# Designing an antibody against a DUF5071 domain

A glutamate sits in a loop of the target, its negative charge met by arginines from the starting antibody's heavy chain. Elsewhere the site offers more acidic residues, an asparagine-bearing loop and a helical patch rich in alanine. The target is a DUF5071 domain-containing protein from Betaproteobacteria, and the binder is an antibody Fv. All structures and binding effects described here are computed, not measured.

Target sequence: MTSIVPSDKFDVAAAQRAAVADWDHLRPVATPLLAWVQDANWPVAAVLAPALASVGAPLAPFIDRILVGNDETWKYHLLEAVVARSPALIHLLRPVLERIAFDPTPSESAEEVDQVARSLLAQ

Starting design: VH: EVQLVQSGAEVKKPGASVKVSCKASGYTFTHRWMHWVRQAPGQGLEWIGGIFPGDGDTYYRRKFQGRVTMTADTSTSTVYMELSSLRSEDTAVYYCARAHRPGSRWDVHLAYWGQGTLVTVSS VL: DVQVTQSPSSLSASVGDRVTITCRSSQSIKNPFGNDVLSWYLHKPGKAPQLLIYDASRRASGVPDRFSGSGSGTDFTLTISSLQPEDFATYYCLQGYKGVATFGQGTKVEIK

Backbone model:
Amino acid sequence: MTSIVPSDKFDVAAAQRAAVADWDHLRPVATPLLAWVQDANWPVAAVLAPALASVGAPLAPFIDRILVGNDETWKYHLLEAVVARSPALIHLLRPVLERIAFDPTPSESAEEVDQVARSLLAQ
Amino acid sequence: EVQLVQSGAEVKKPGASVKVSCKASGYTFTHRWMHWVRQAPGQGLEWIGGIFPGDGDTYYRRKFQGRVTMTADTSTSTVYMELSSLRSEDTAVYYCARAHRPGSRWDVHLAYWGQGTLVTVSS
Amino acid sequence: DVQVTQSPSSLSASVGDRVTITCRSSQSIKNPFGNDVLSWYLHKPGKAPQLLIYDASRRASGVPDRFSGSGSGTDFTLTISSLQPEDFATYYCLQGYKGVATFGQGTKVEIK
Repeated sequence: MTSIVPSDKFDVAAAQRAAVADWDHLRPVATPLLAWVQDANWPVAAVLAPALASVGAPLAPFIDRILVGNDETWKYHLLEAVVARSPALIHLLRPVLERIAFDPTPSESAEEVDQVARSLLAQ
Repeated sequence: EVQLVQSGAEVKKPGASVKVSCKASGYTFTHRWMHWVRQAPGQGLEWIGGIFPGDGDTYYRRKFQGRVTMTADTSTSTVYMELSSLRSEDTAVYYCARAHRPGSRWDVHLAYWGQGTLVTVSS
Repeated sequence: DVQVTQSPSSLSASVGDRVTITCRSSQSIKNPFGNDVLSWYLHKPGKAPQLLIYDASRRASGVPDRFSGSGSGTDFTLTISSLQPEDFATYYCLQGYKGVATFGQGTKVEIK
């Protein structure tokens, strides 16, 4: 079975396969795919981020778990590269976006995740 | 709350070197590129290069290759720019400026700036 | 090497005027995410430059909404919809694609 999960940050071919996959194929690997948006500078992230944004609402529970975690750079890139492109995700994630925007942890403030969250809420 | 505080004015003779410091606070120092920009009297802004304090990676404008060295001290959250073999045309105000995005090697947008350091090169 | 040409070099305007400054790059500066890596700065003598616009059209935090950016690919515009007394300054565009940056030559906006 040809994987739709990239093997490294340069495996754009796998990212392109994920970009055309339906939700039934994406769901079992949603978390590994979202992990490839930990740094928006990665070549695979450039392909995956728009594709994940177009999936939209089904990703909300997966993204919520990341936003309540402790990887603030990952939060920053997911919010700016994925959530920002999906009105449905902004709506469904509003409670956690409001927490980050108005009651950030010190590390969230230091990574400026609160600024991204406020920007999304202003849309 | 992001602050970039630069060292004081310098007067140098041709052929000498100058080392300007930029102390950062209010963000995670190792997660954002720091850039240097200068402005000679009567001239526009000129980008010199940048450093990623997280791993010490550097990029310099070709014009400055061989004369500029940028370093970072993570224990003091300070970036240094050293320019050697000084000439009168190196007289300028030198600014440090922090990248807008974390890990944004592909994108140079300069969100926060230091106050500037005047370097005068004269006989 | 991406070249950047900014115009005009200077302009005279009155408070309340609409001001338009253009910036052209010698090649596309669109990154893999589809963002044009073009930013605009305001610079007054004796002060540090201030980021106004990034990604061609996004306003930086705290920047008044009279400032707007537009354009894509190679042609970009900064617009000040109603010039205020504090807006008399020199403006620069910066292309920053692939971690190497080039400023435009600058546009001095002066009181008519």

Numbering runs sequentially along each chain and follows no antibody scheme. Each trial mutates the best design so far and is compared with it.

## The margins of the CDR-H3 contact

Problem 1. Heavy-chain Y112 grazes target E112 and Q115. What does Y112->H do?

Solution. Predicted binding is essentially unchanged, and the tyrosine stays. Histidine only brushes target E112, which suggests that this position contributes little.

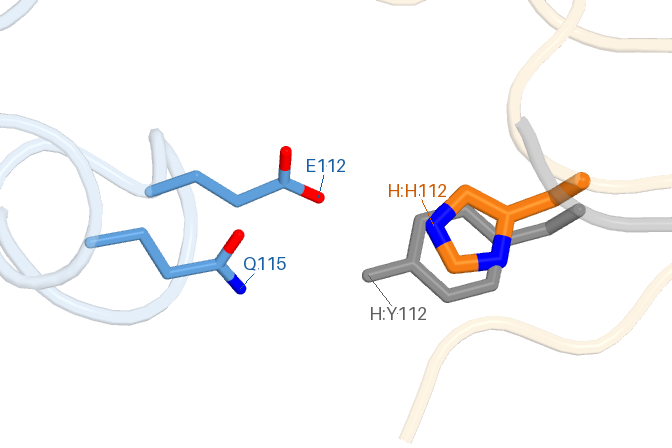
Heavy-chain Y112->H beside target E112 and Q115, with the old side chain gray, the new one orange and target residues blue. In every panel, a dashed line is a polar contact in that particular model; some don't hold up in repeat predictions, and the text doesn't count them.

Problem 2. Heavy-chain R105 hydrogen-bonds through its backbone to target N41. What follows from reversing its charge with R105->D?

Solution. The mutation is predicted to be neutral and is not kept. Aspartate makes only slight contact with target D39 and N41, but heavy-chain S104 gains hydrogen bonds to both, perhaps compensating.

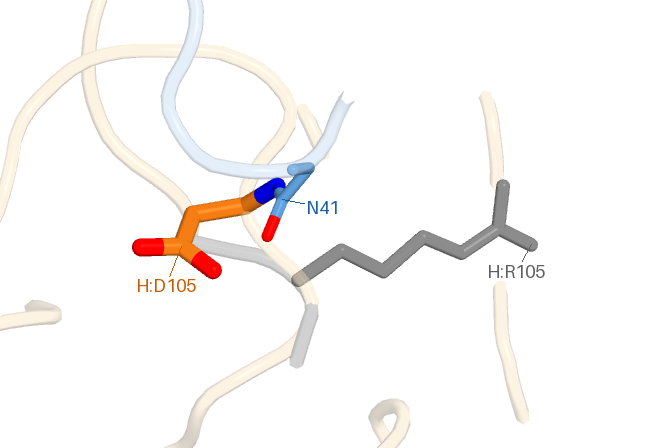
Heavy-chain R105->D beside target N41.

## The helical surfaces

Problem 3. Light-chain F33, in CDR-L1, rests against target A40, A45, A46 and A49, and its backbone hydrogen-bonds to target R85. How does F33->Y fare?

Solution. It is expected to enhance affinity and is carried forward. Tyrosine keeps the R85 bond, lies against target A40, A46 and R85, and hydrogen-bonds to the backbone of A40 and A46. Small alanine side chains can leave the main chain accessible, which probably suits a ring tipped with a hydroxyl.

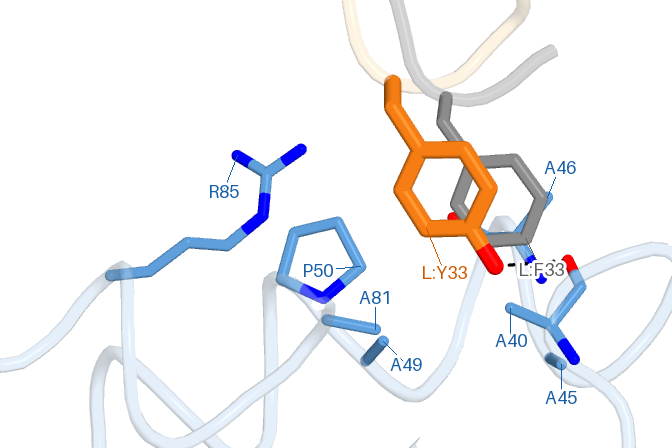
Light-chain F33->Y among target A40, A45, A46, A49 and R85.

Problem 4. Heavy-chain R101, in CDR-H3, lies along target Y76 and E80 and forms a salt bridge with E80. What is the effect of R101->H?

Solution. Predicted binding is reduced, so arginine remains. Histidine hydrogen-bonds to target Y76 but loses the salt bridge. Shorter and mostly uncharged, it is probably a poorer partner for the glutamate.

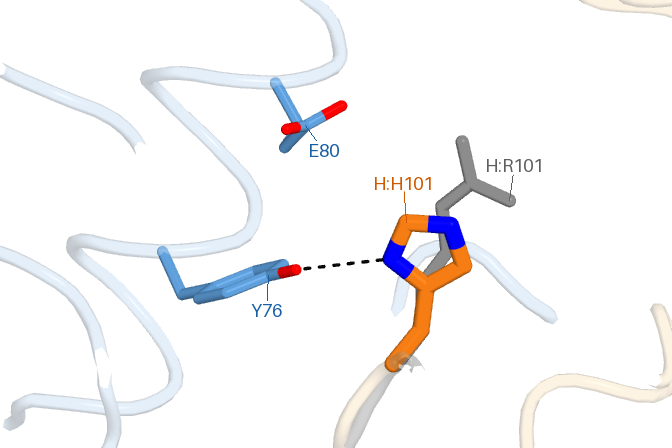
Heavy-chain R101->H with target Y76 and E80.

Problem 5. Heavy-chain H31, in CDR-H1, hydrogen-bonds to target T73 and E111 and leans on E111, while light-chain P32 contacts target A46. What happens with heavy-chain H31->R + light-chain P32->I?

Solution. The pair is predicted to be deleterious and is dropped. Isoleucine still meets target A46, and the new arginine bonds to T73 but no longer to E111. That loss may matter, although other heavy-chain residues gain bonds to E111 and neither mutation is tested alone.

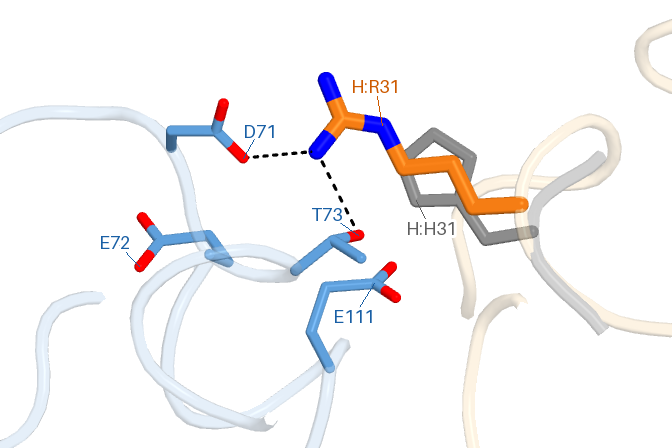
Heavy-chain H31->R near target T73 and E111.

## Around the glutamate loop

Problem 6. Heavy-chain Y112 still skims target E112 and Q115. What if Y112->A removes its ring?

Solution. Predicted binding stays about the same, and the mutation is not adopted. Alanine has no consistent contact with the target. Together with the histidine result, this suggests that the ring is dispensable.

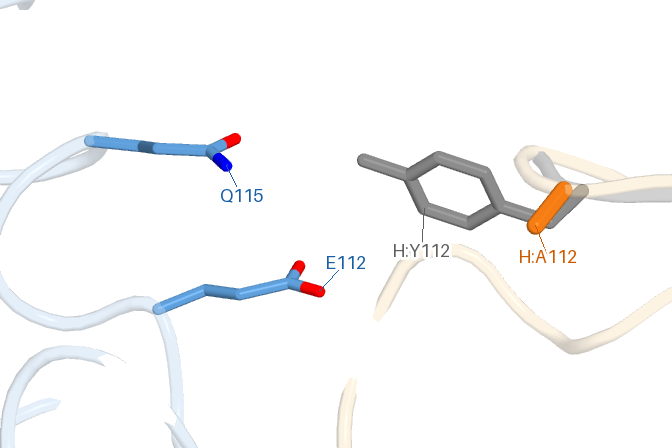
Heavy-chain Y112->A beside target E112 and Q115.

Problem 7. Heavy-chain R98, at the base of CDR-H3, forms a salt bridge with target E112. What does R98->E do?

Solution. It is expected to reduce affinity greatly and is discarded. The variant cannot be placed on the target with confidence. A likely cause is that an attractive charge pair becomes a repulsive one.

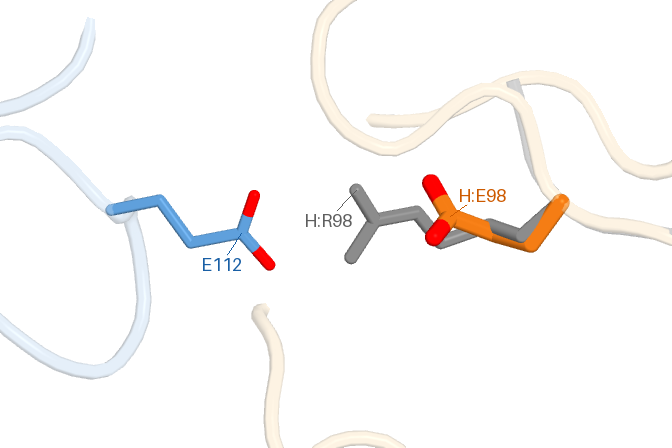
Heavy-chain R98->E, laid onto the earlier design's pose, near target E112.

Problem 8. Heavy-chain Y27, in CDR-H1, lightly touches target A110 and E112, and heavy-chain G103, in CDR-H3, brushes target D39 and N41. How does Y27->T + G103->E fare?

Solution. Predicted binding is sharply reduced, and neither mutation is kept. No reliable bound structure emerges. Glutamate might be repelled by target D39, or losing the tyrosine might unsettle CDR-H1, but the trial cannot separate these possibilities.

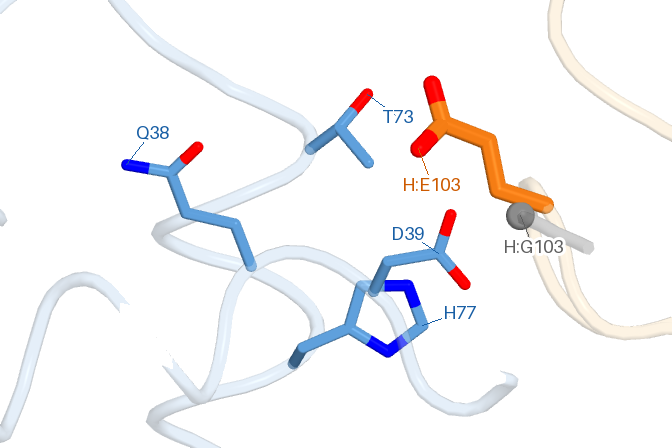
Heavy-chain G103->E with target Q38, D39, T73 and H77.

## The CDR-H3 tip and the asparagine loop

Problem 9. Heavy-chain P102 nestles against target T73, Y76 and H77, with a backbone hydrogen bond to H77. What follows from P102->T?

Solution. The mutation is predicted to be strongly deleterious, so proline stays. The modelled complex is too uncertain to show new contacts. Proline probably supplies both a compact packing surface and a backbone constraint that threonine lacks.

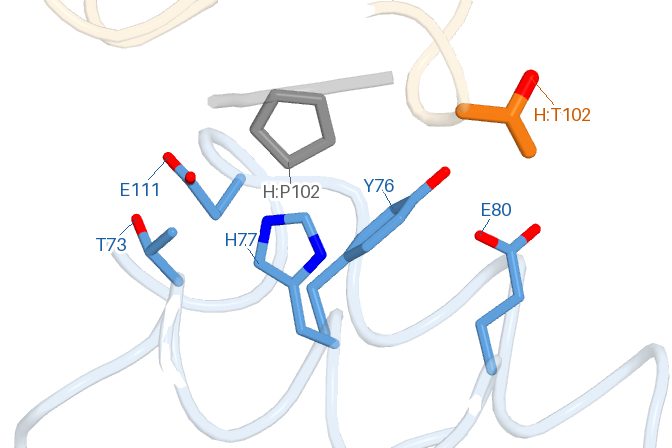
Heavy-chain P102->T, laid onto the earlier design's pose, near target T73, Y76 and H77.

Problem 10. Heavy-chain G103 and S104 each make only glancing contact with target D39 and N41. What is the effect of G103->N + S104->Y?

Solution. Predicted binding is improved, and both mutations join the best design so far. Asparagine hydrogen-bonds to target D39 and, through its backbone, to N41, while tyrosine covers A40 and N41. Fuller engagement of this loop seems to outweigh contacts lost at target T73 and H77, though neither mutation can be credited alone.

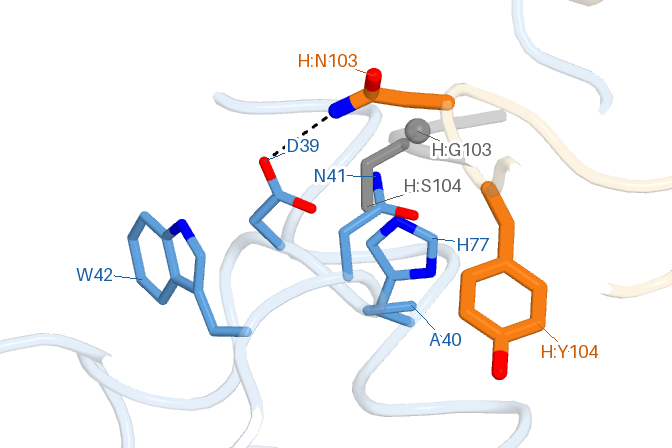
Heavy-chain G103->N + S104->Y with target D39, A40, N41 and H77.

Problem 11. Heavy-chain W106 just reaches target N41. What happens with W106->S?

Solution. This is expected to reduce affinity, and tryptophan is retained. Serine touches N41 just as lightly, so the contacts do not explain the result. The large ring may help support the shape of CDR-H3.

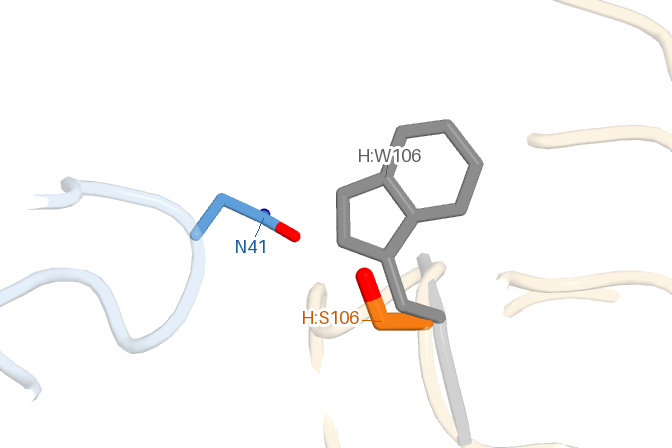
Heavy-chain W106->S beside target N41.

Problem 12. Heavy-chain Y104 lies against target A40 and N41. How does Y104->L compare?

Solution. Leucine is predicted to be neutral, so tyrosine stays. It covers the same target residues, suggesting that nonpolar bulk can do this job without a hydroxyl.

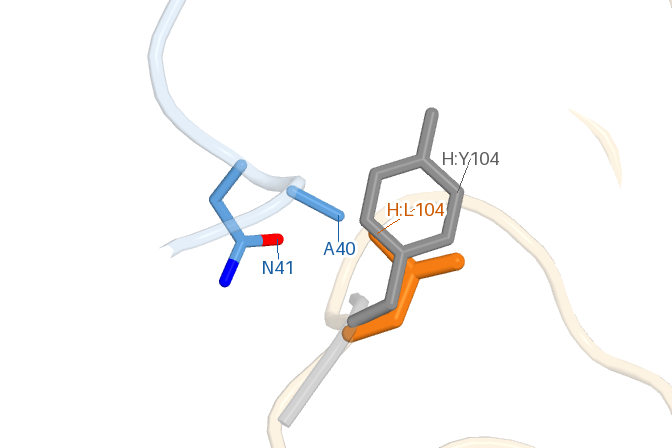
Heavy-chain Y104->L with target A40 and N41.

Problem 13. With heavy-chain Y104 still against target A40 and N41, what does Y104->F do?

Solution. The mutation is predicted to be beneficial and is carried forward. Phenylalanine meets target A40 and H77, heavy-chain P102 regains its hold on H77, and the heavy-chain N103 side chain switches its hydrogen bond from target D39 to N41. A ring without a hydroxyl may fit between loop and helix better than either tyrosine or leucine.

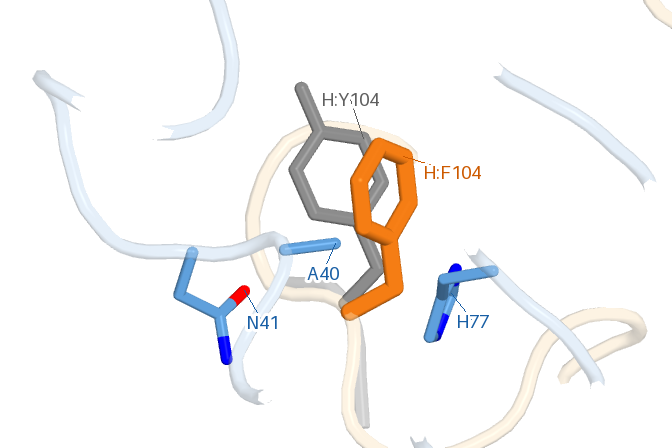
Heavy-chain Y104->F with target A40, N41 and H77.

## Across CDR-L1, CDR-H1 and CDR-H3

Problem 14. Light-chain Y33 now spans target A40, A45, A46, A49 and A81. It hydrogen-bonds to the A40 backbone and, through its own backbone, to target R85. What follows from Y33->M?

Solution. Predicted binding is greatly reduced, and tyrosine remains. Methionine keeps only the A46 contact and the R85 bond, and heavy-chain F104 and W106 also lose contacts. A flexible chain probably cannot cover the alanine patch as a broad ring does.

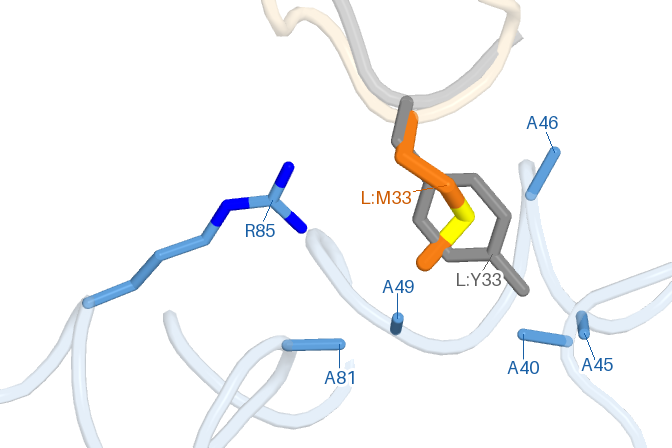
Light-chain Y33->M among target A40, A45, A46, A49, A81 and R85.

Problem 15. Heavy-chain R32, in CDR-H1, forms a salt bridge with target E112 and hydrogen-bonds to the backbone of target E111. How does R32->S fare?

Solution. It is expected to reduce affinity substantially and is rejected. Serine makes no lasting target contact, and neighbouring contacts rearrange. Both the reach and the charge of arginine appear to matter.

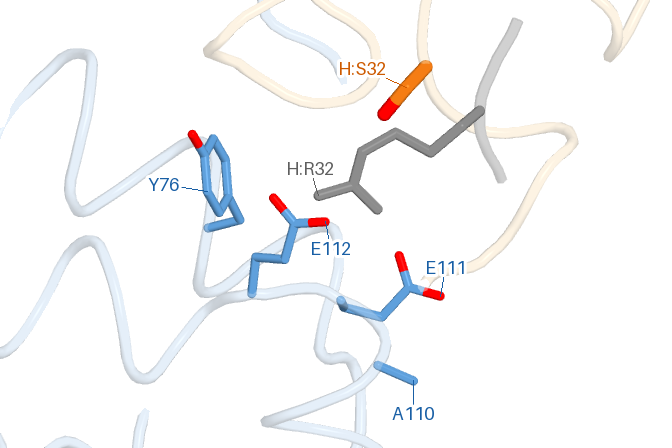
Heavy-chain R32->S near target A110, E111 and E112.

Problem 16. Heavy-chain F104 rests on target A40 and H77, while heavy-chain R105 lies against target N41 and bonds to it through the backbone. What is the effect of F104->I + R105->N?

Solution. The pair is predicted to be strongly deleterious and is not kept. Isoleucine meets the same residues and asparagine retains the backbone bond, though not the packing. Heavy-chain N103 loses a hydrogen bond to target N41 as heavy-chain W106 gains one. These modest shifts do not explain so large an effect, and neither mutation can be singled out.

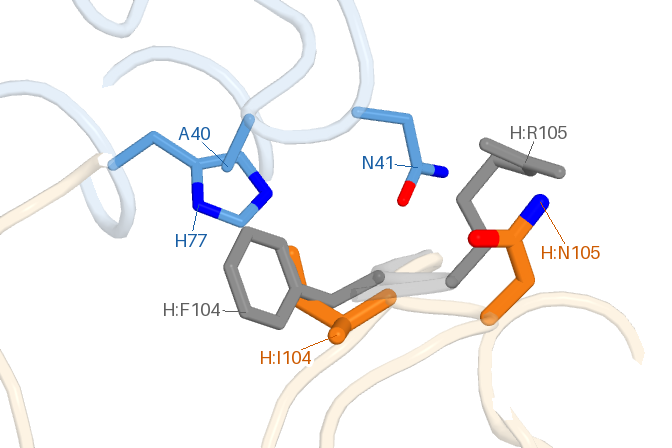
Heavy-chain F104->I + R105->N with target A40, N41 and H77.

## The whole interface

The best design overall comes from trial 13 and carries light-chain F33->Y with heavy-chain G103->N + S104->F. Its predicted binding is greatly improved over the start, and its interface is modelled with confidence.

Final design: VH: EVQLVQSGAEVKKPGASVKVSCKASGYTFTHRWMHWVRQAPGQGLEWIGGIFPGDGDTYYRRKFQGRVTMTADTSTSTVYMELSSLRSEDTAVYYCARAHRPNFRWDVHLAYWGQGTLVTVSS VL: DVQVTQSPSSLSASVGDRVTITCRSSQSIKNPYGNDVLSWYLHKPGKAPQLLIYDASRRASGVPDRFSGSGSGTDFTLTISSLQPEDFATYYCLQGYKGVATFGQGTKVEIK

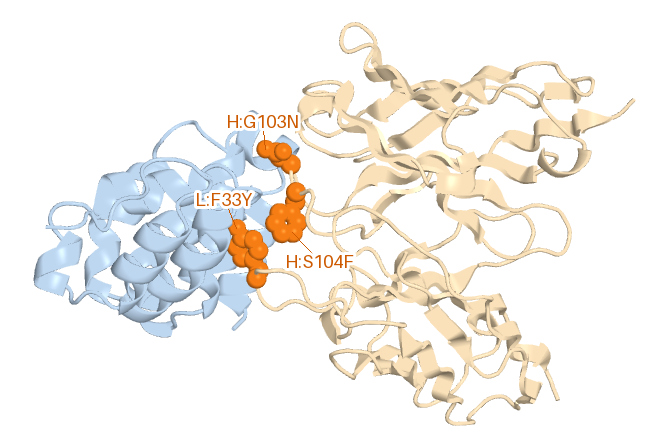
The final complex, with the target pale blue, the binder pale orange and side chains that differ from the start as orange spheres.

The predictions favor arginines facing the target's glutamates: heavy-chain R32 and R98 at E112, and heavy-chain R101 at E80. On the alanine patch they favor an aromatic ring at light-chain position 33, preferably tyrosine, which can also bond to the target backbone. At the CDR-H3 tip they favor heavy-chain P102 against target T73, Y76 and H77, followed by heavy-chain N103 together with F104, and a retained W106.

Heavy-chain position 112 appears tolerant, whereas the evidence at heavy-chain 105 is mixed. The predictions argue against shortening or reversing the charge of the glutamate-facing arginines, replacing the tip proline, or trading the light-chain Y33 ring for a flexible side chain.